The starting design is a 70-residue minibinder that lays two helices against an archaeal Tfx family DNA-binding protein.

Target: MIFEHEEGAEKMDDSERSDTEAEGSSYSFLTKRQLAVLQMRHQGLSQQDVADRLGTTRSNISILEKRAHKNIARAQRTVQQWMMIRAPISLFVKEGTDVFDIPRMIFAAADEMGIKLHVTSMDILVQLRRNEPRLFHKRVLGRDVRIYMKENGETMVEVAE

Starting binder: SSEDEEAIDFTPSDIPYLARLAEDADKRSGFSESEVRRELIRLLKAFGVDEDEMKKIVEAVMKAFRRRRR

Computed backbone of the complex, before any changes:
Amino acid sequence: MIFEHEEGAEKMDDSERSDTEAEGSSYSFLTKRQLAVLQMRHQGLSQQDVADRLGTTRSNISILEKRAHKNIARAQRTVQQWMMIRAPISLFVKEGTDVFDIPRMIFAAADEMGIKLHVTSMDILVQLRRNEPRLFHKRVLGRDVRIYMKENGETMVEVAE
Amino acid sequence: SSEDEEAIDFTPSDIPYLARLAEDADKRSGFSESEVRRELIRLLKAFGVDEDEMKKIVEAVMKAFRRRRR
Repeated sequence: MIFEHEEGAEKMDDSERSDTEAEGSSYSFLTKRQLAVLQMRHQGLSQQDVADRLGTTRSNISILEKRAHKNIARAQRTVQQWMMIRAPISLFVKEGTDVFDIPRMIFAAADEMGIKLHVTSMDILVQLRRNEPRLFHKRVLGRDVRIYMKENGETMVEVAE
Repeated sequence: SSEDEEAIDFTPSDIPYLARLAEDADKRSGFSESEVRRELIRLLKAFGVDEDEMKKIVEAVMKAFRRRRR
């Protein structure tokens, strides 16, 4: 059994590697090397230590790590966009709305969807204040927003332009 | 400045409304009086209320909250 030759003598560059990994639809967006780098860095190894262990340069590890973080960030944004599209609770709130009316509006929307939220009105207000503090002006929203809430009570706010 | 109004000023006229938020926590979540107080403090801190004013607001709200339960 021979494992040293490449079928078709194809050159392996970054774009072809990306296609191969994307073809495996069950694979993550992280390459095997990117995953290995992240794991070792999480364990406390320096980039140089990782380079030594993988038989490469610190510079190459730095590049791999940056690419890994870019892939993670893209995946996170994709999931967030999907969650906002599919959020079970979503409502539009106009500029000038009394901030302290928002929890009632959220609970009304949840009730219409048959969703029982395990957070208080006070917790919702704390989350809103923390998520977009610049939107609050004298107890009213300073801008139109769209509010999304997961069944677990976690709130997301998007400024609606 | 771009930060000319970043905090919400609480006035005595807000006490009844804060008491309604406390009542909602009691009814919706089954919070004890001490849990309601703790959540109210967390809310006021998030909205930038200083410690001295916060103590006054909390006591007034809890008094109004107890009346609403009766």

Every residue named here with a number above 70 belongs to the target, and the rest belong to the binder. Leu21 in the binder's first helix and Leu40, Leu43 and Phe47 in its second cover a hydrophobic patch formed by Phe100, Met122, Leu125 and Val126. Around it, Asp14 pairs with Arg139 and Arg42 with Asp123.

All structures and outcomes here are computed, and none has been tested by experiment. Each round alters the template, the best design so far.

Round 1. Arg28 rests on Phe107, Val36 grazes Met122, and Arg42 touches Val126 as well as Asp123. What does R28V/V36L/R42F do?

Prediction: It scores far below the starting design. No reliable pose emerges, so loss of the Arg42 salt bridge is only one possible cause.

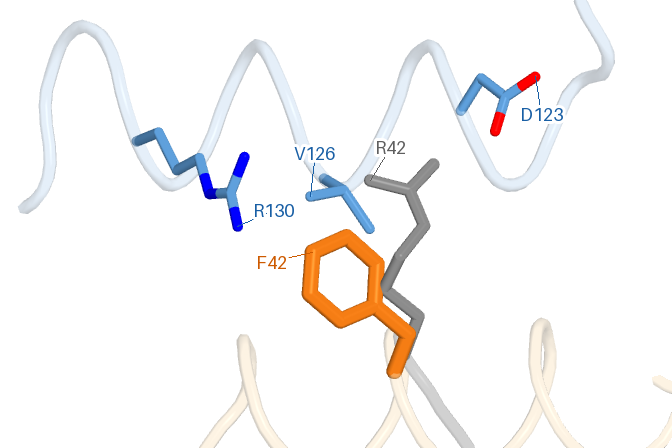
R42F beside Asp123, Val126 and Arg130, with the old side chain gray, the new one orange and target residues blue. These views use one predicted model apiece and draw its polar contacts as dashes; the text follows the consensus of the predictions, so the two can differ.

Round 2. Glu6, in the opening loop, makes a backbone hydrogen bond with Arg129. Tyr17 lies on Phe100 and hydrogen-bonds to the backbone of Phe100 and Asp101. How does E6Y/Y17K fare?

Prediction: It scores about level with the template, which stays. Tyr6 reaches Arg134, while Lys17 pairs with Asp98 but sits near the positive Arg139, so gains and costs may cancel.

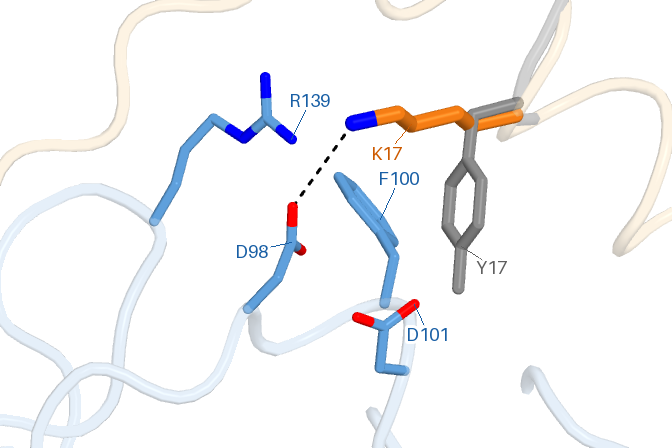
Y17K among Asp98, Phe100, Asp101 and Arg139.

Round 3. In the first helix, Tyr17 lies on Phe100, and Ser29 skims Val119 and Thr120. What follows from Y17K/S29K?

Prediction: The pair is predicted to strengthen binding and enters the template. Lys17 forms a salt bridge with Asp98, while Lys29 rests on Thr120 and hydrogen-bonds to the His118 backbone. Since Y17K brings no net gain in round 2, the longer reach at position 29 plausibly helps, though neither substitution is tested alone.

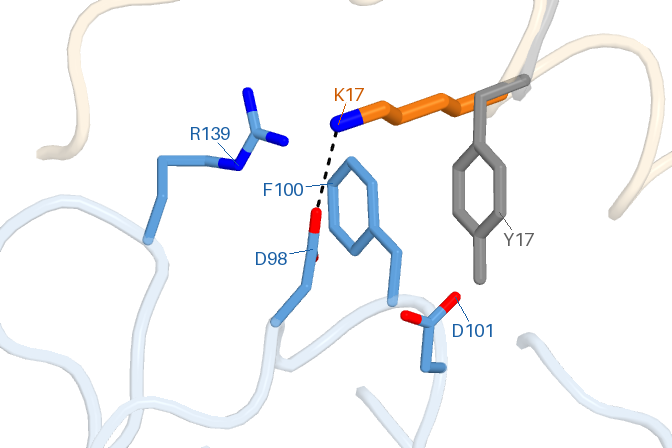
Y17K with Asp98, Phe100, Asp101 and Arg139.

Round 4. Ser2 has no lasting target contact, and Glu6 has its backbone bond with Arg129. Does S2I/E6Y matter?

Prediction: The result is essentially unchanged, and neither is kept. Tyr6 lies against Arg134 and Ile2 brushes it, suggesting that contact at this edge is worth little.

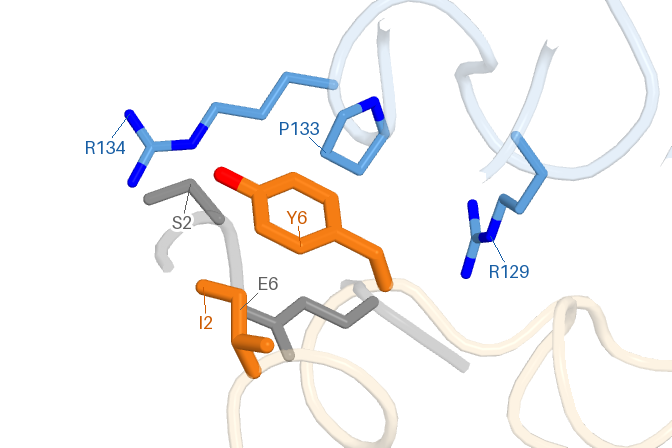
S2I/E6Y near Arg129, Pro133 and Arg134.

Round 5. With Glu6 bonded to Arg129 and Arg28 resting on Phe107, what comes of E6Y/R28V?

Prediction: It scores below the template. Tyr6 meets Pro133 and Arg134, but the short Val28 only skims Leu117, His118 and Val119. Uncovering Phe107 may be the cost.

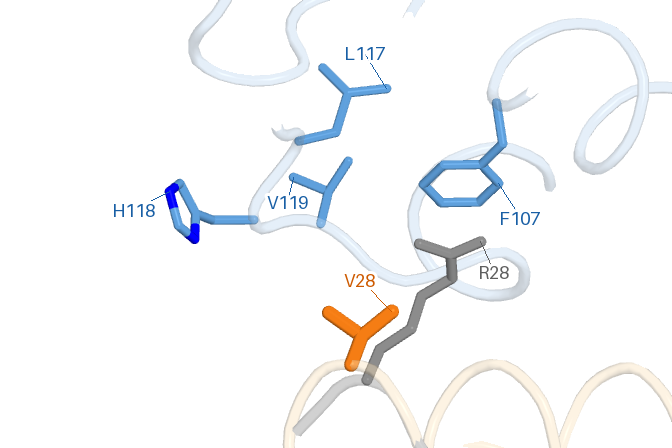
R28V beside Phe107, Leu117, His118 and Val119.

Round 6. Ser2 is free, Glu6 meets Arg129, and Asp24 in the first helix nestles against Ser121, hydrogen-bonding to its side chain and backbone. How does S2I/E6Y/D24Q compare?

Prediction: It is predicted to weaken binding. Ile2 and Tyr6 reach Pro133, but Gln24 keeps only the side-chain bond to Ser121. That looser fit may outweigh the added loop contacts.

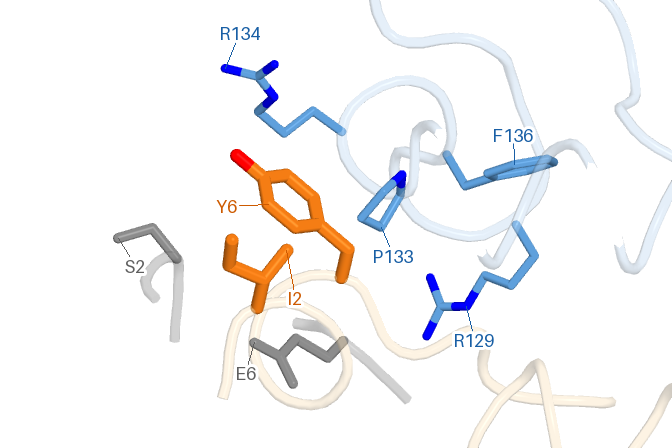
S2I/E6Y with Arg129, Pro133, Arg134 and Phe136.

Round 7. Leu43 covers Met122, Leu125 and Val126, while Phe47 fits against Leu125, Arg129 and Phe136. What happens with L43F/F47Q?

Prediction: The variant scores far below the template. Phe43 keeps leucine's partners, whereas Gln47 trades aromatic packing for a hydrogen bond to Arg129, the likelier source of harm.

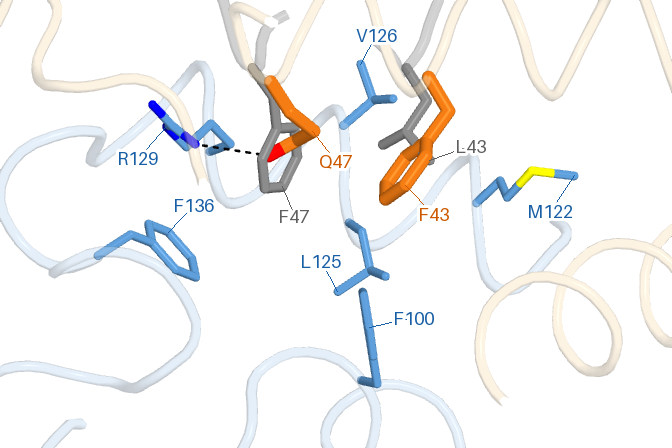
L43F/F47Q facing Met122, Leu125, Val126, Arg129 and Phe136.

Round 8. Glu6 still meets Arg129, and Asp24 holds Ser121. What does E6Y/D24Q do?

Prediction: This pair scores below the template. Tyr6 touches Arg134, and Gln24 again loses the packing and backbone bond at Ser121, which suggests that aspartate fits better in this setting.

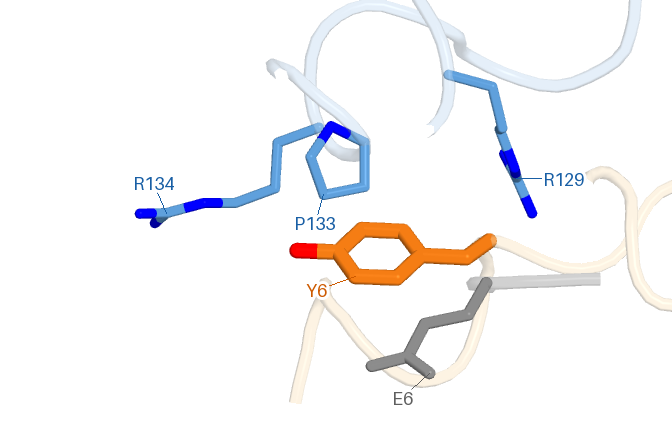
E6Y near Arg129, Pro133 and Arg134.

Round 9. Loop residue Ile8 leans on Arg139. Ala46, in the second helix, touches Val126 and has a backbone bond with Arg129. What about I8V/A46V?

Prediction: It roughly ties with the template and is set aside. Val8 keeps Arg139, Val46 shifts its packing to Arg129 and Arg130, and Lys17 leaves Phe100, apparently an even exchange.

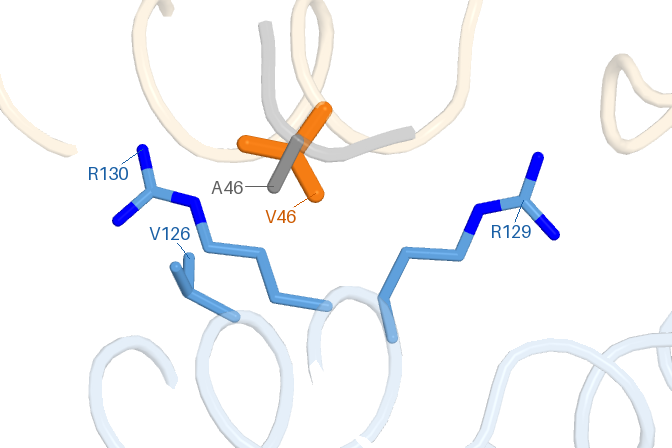
A46V beside Val126, Arg129 and Arg130.

Round 10. Ile8 touches Arg139, Leu21 covers Met122 and Leu125, and Asp24 holds Ser121. How does I8V/L21W/D24Q fare?

Prediction: It scores above the template and replaces it. Val8 moves to Lys138, and Lys17 switches from Asp98 to Asp101. Trp21 adds Phe100 and Ser121 to leucine's partners, while Gln24 lies on Phe107 and Thr120 and bonds to both the side chain and backbone of Ser121. The broad indole probably fills the patch better and may help seat the glutamine, although the effects cannot be separated.

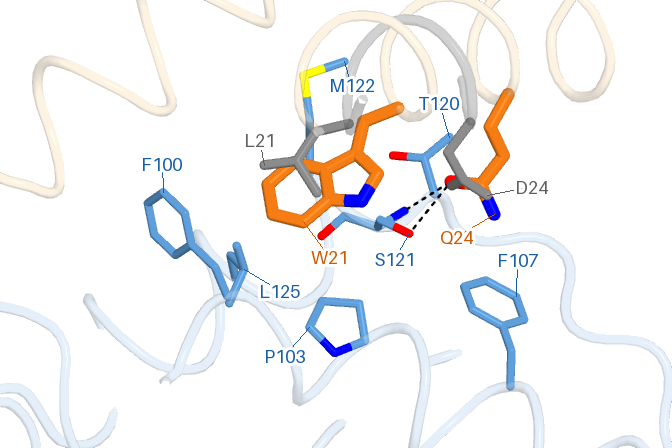
L21W/D24Q among Phe100, Phe107, Thr120, Ser121, Met122 and Leu125.

Round 11. Arg28 now touches Phe107 and bonds to the Leu117 backbone, and Leu43 covers Met122, Leu125 and Val126. What follows from R28V/L43F?

Prediction: Binding is predicted to strengthen, and both substitutions are carried forward. Val28 rests on His118, Phe43 offers the same partners a larger surface, and Leu18 and Trp21 gain Phe100 and Pro103 respectively. Unlike in round 5, Gln24 is there to cover Phe107, which may make Arg28 dispensable.

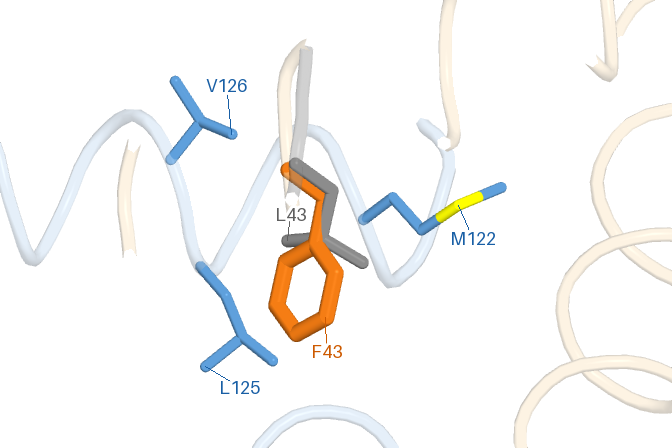
L43F against Met122, Leu125 and Val126.

Round 12. Phe47 sits among Val99, Leu125, Arg129 and Phe136, while loop residue Asp50 has no regular target partner. What does F47Q/D50E do?

Prediction: It is predicted to weaken binding greatly. Glu50 stays clear of the target and Gln47 hardly reaches it, again implicating the missing ring.

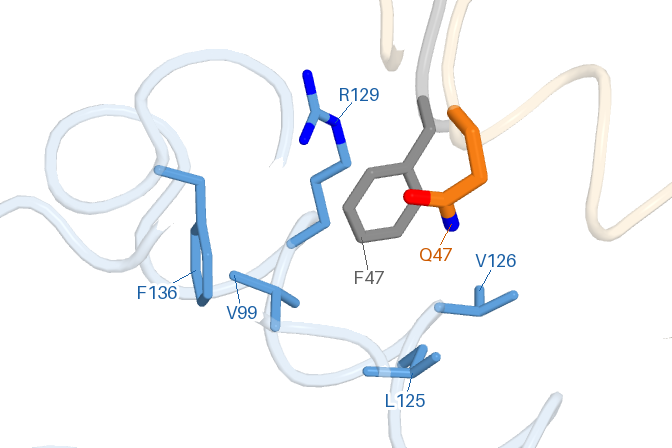
F47Q with Val99, Leu125, Val126, Arg129 and Phe136.

Round 13. Glu6 now only brushes Arg129 and the target's Phe136 to Lys138 loop. Arg38, in the second helix, makes no lasting contact. How does E6Y/R38A compare?

Prediction: It scores far below the template. Tyr6 engages Pro133 and Arg134 and Ala38 stays free, but Leu18, Trp21 and Ala25 lose some packing. The contacts at the substituted positions do not explain so large a drop.

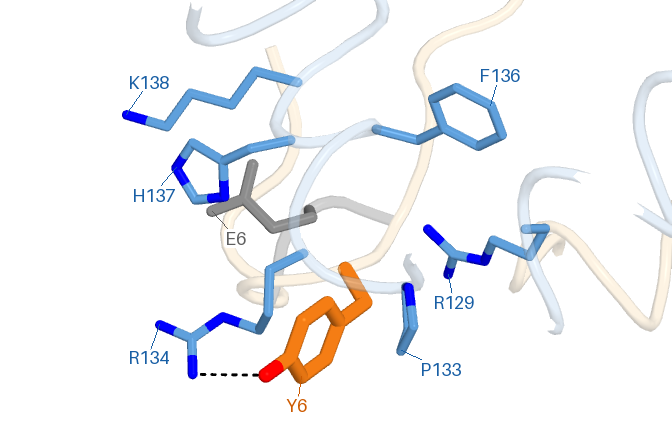
E6Y near Arg129, Pro133, Arg134 and His137.

Round 14. With Glu6 skimming that loop and Phe47 seated by Val99 and Leu125, what comes of E6Y/F47Q?

Prediction: Much weaker binding is predicted. Tyr6 grazes His137, and Gln47 hydrogen-bonds to Arg129, seemingly a poor replacement for buried nonpolar surface.

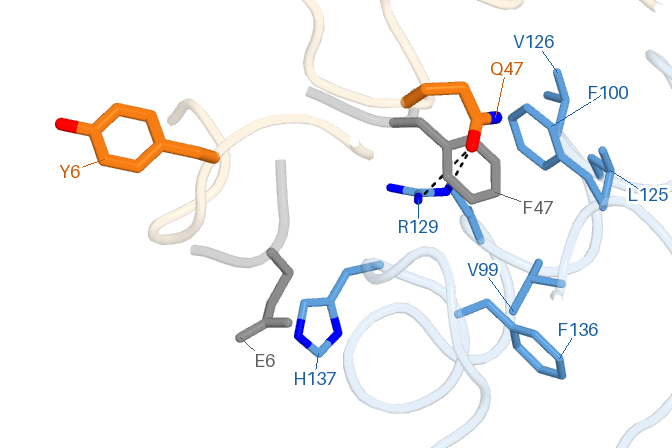
E6Y/F47Q with Val99, Leu125, Arg129, Phe136 and His137.

Round 15. Glu6 is loosely engaged, and Phe47 lies by Val99 and Leu125. Gln24 covers Phe107 and Thr120 and bonds to the backbone of Val119 and Ser121. What about E6D/Q24F/F47Y?

Prediction: The variant scores far below the template, with no dependable placement. Phe24 cannot make glutamine's side-chain hydrogen bonds, and the Tyr47 hydroxyl may suit its nonpolar surroundings poorly, but the cause is unresolved.

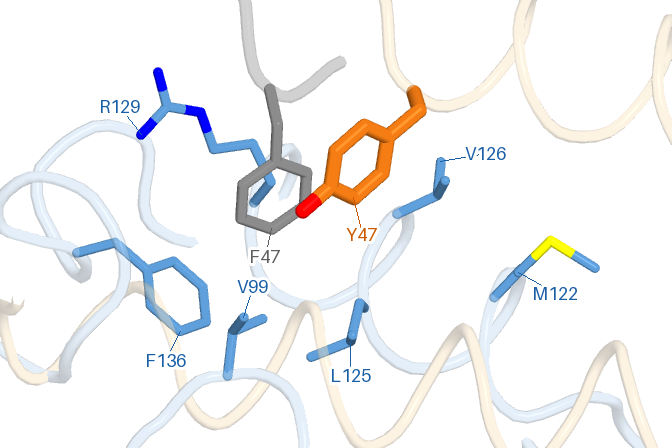
F47Y, laid onto the template's pose, near Val99, Leu125, Arg129 and Phe136.

Round 16. Glu39 and Leu40 in the second helix both press on Met122, and Glu39 bonds to Thr120 close to Asp123. What happens with E39D/L40D?

Prediction: Binding is predicted to weaken sharply, and the pose is uncertain. A carboxylate against Met122, near the already negative Asp123, is probably costly.

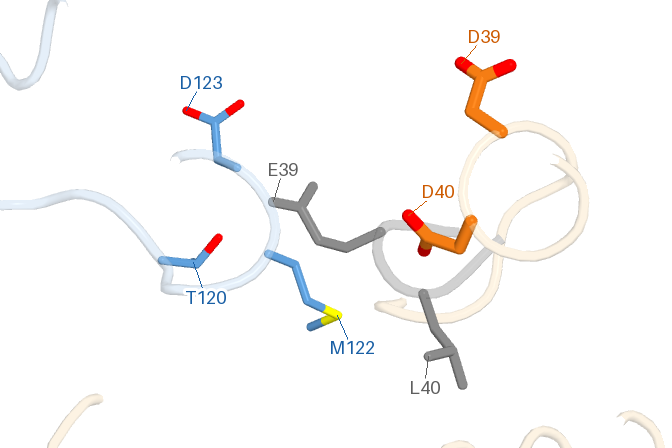
E39D/L40D, laid onto the template's pose, beside Thr120, Met122 and Asp123.

Round 17. Ala22 in the first helix just reaches Met122, and Phe47 contacts Val99, Leu125, Arg129 and Phe136. How does A22K/F47L fare?

Prediction: It scores far below the template and finds no convincing pose. Lysine may crowd the interface, leucine may underfill the ring's space, or both.

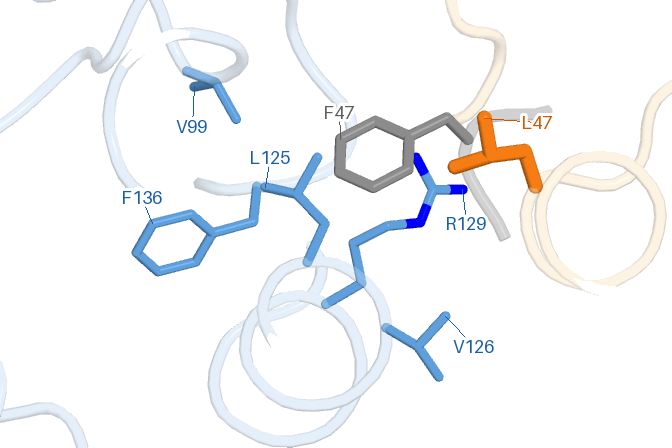
F47L among Val99, Leu125, Val126, Arg129 and Phe136.

Round 18. Glu6 brushes the target, Arg42 now sits near the like-charged Arg130, and Ala46 meets Val126 and Arg129. What does E6Y/R42H/A46V do?

Prediction: It scores below the template. Tyr6 reaches Arg134, His42 bonds to Arg130, and Val46 adds packing on Arg129. However, Leu18, Trp21 and Ala25 lose contacts, so these gains may come at the first helix's expense.

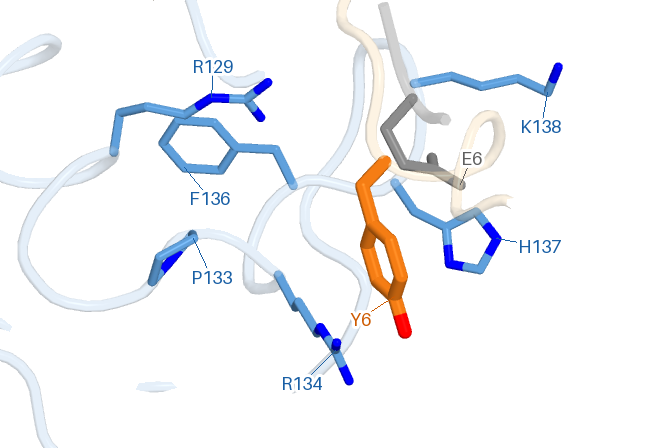
E6Y beside Arg129, Pro133, Arg134 and Lys138.

The best design comes from round 11. It carries I8V/Y17K/L21W/D24Q/R28V/S29K/L43F and scores far above the start, with a confidently modelled interface.

Final binder: SSEDEEAVDFTPSDIPKLARWAEQADKVKGFSESEVRRELIRFLKAFGVDEDEMKKIVEAVMKAFRRRRR

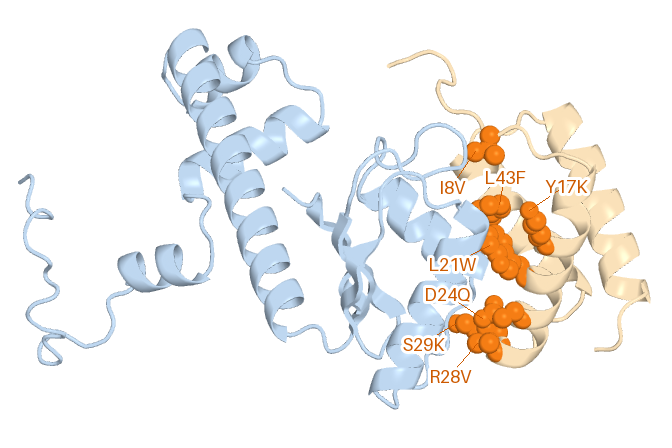
The final complex, with the target pale blue, the binder pale orange and side chains that differ from the start as orange spheres.

The predictions favor broad nonpolar cover of the target's Phe100, Met122, Leu125 and Val126, supplied by aromatic rings at binder positions 21, 43 and 47 and supported by Phe10, Leu18 and Leu40. At the rim they favor long polar side chains that reach the target backbone from His118 to Ser121, as Gln24 and Lys29 do, while Asp14 keeps its salt bridge to Arg139. Context appears to matter, since Gln24 and Val28 feature in gains only when Trp21 is present.

The predictions argue against replacing Phe47, as every variant lacking it scores far below its template, and against adding charge beside Met122. Extra contacts from the binder's opening loop to Pro133 and Arg134 bring no predicted gain in any combination tried.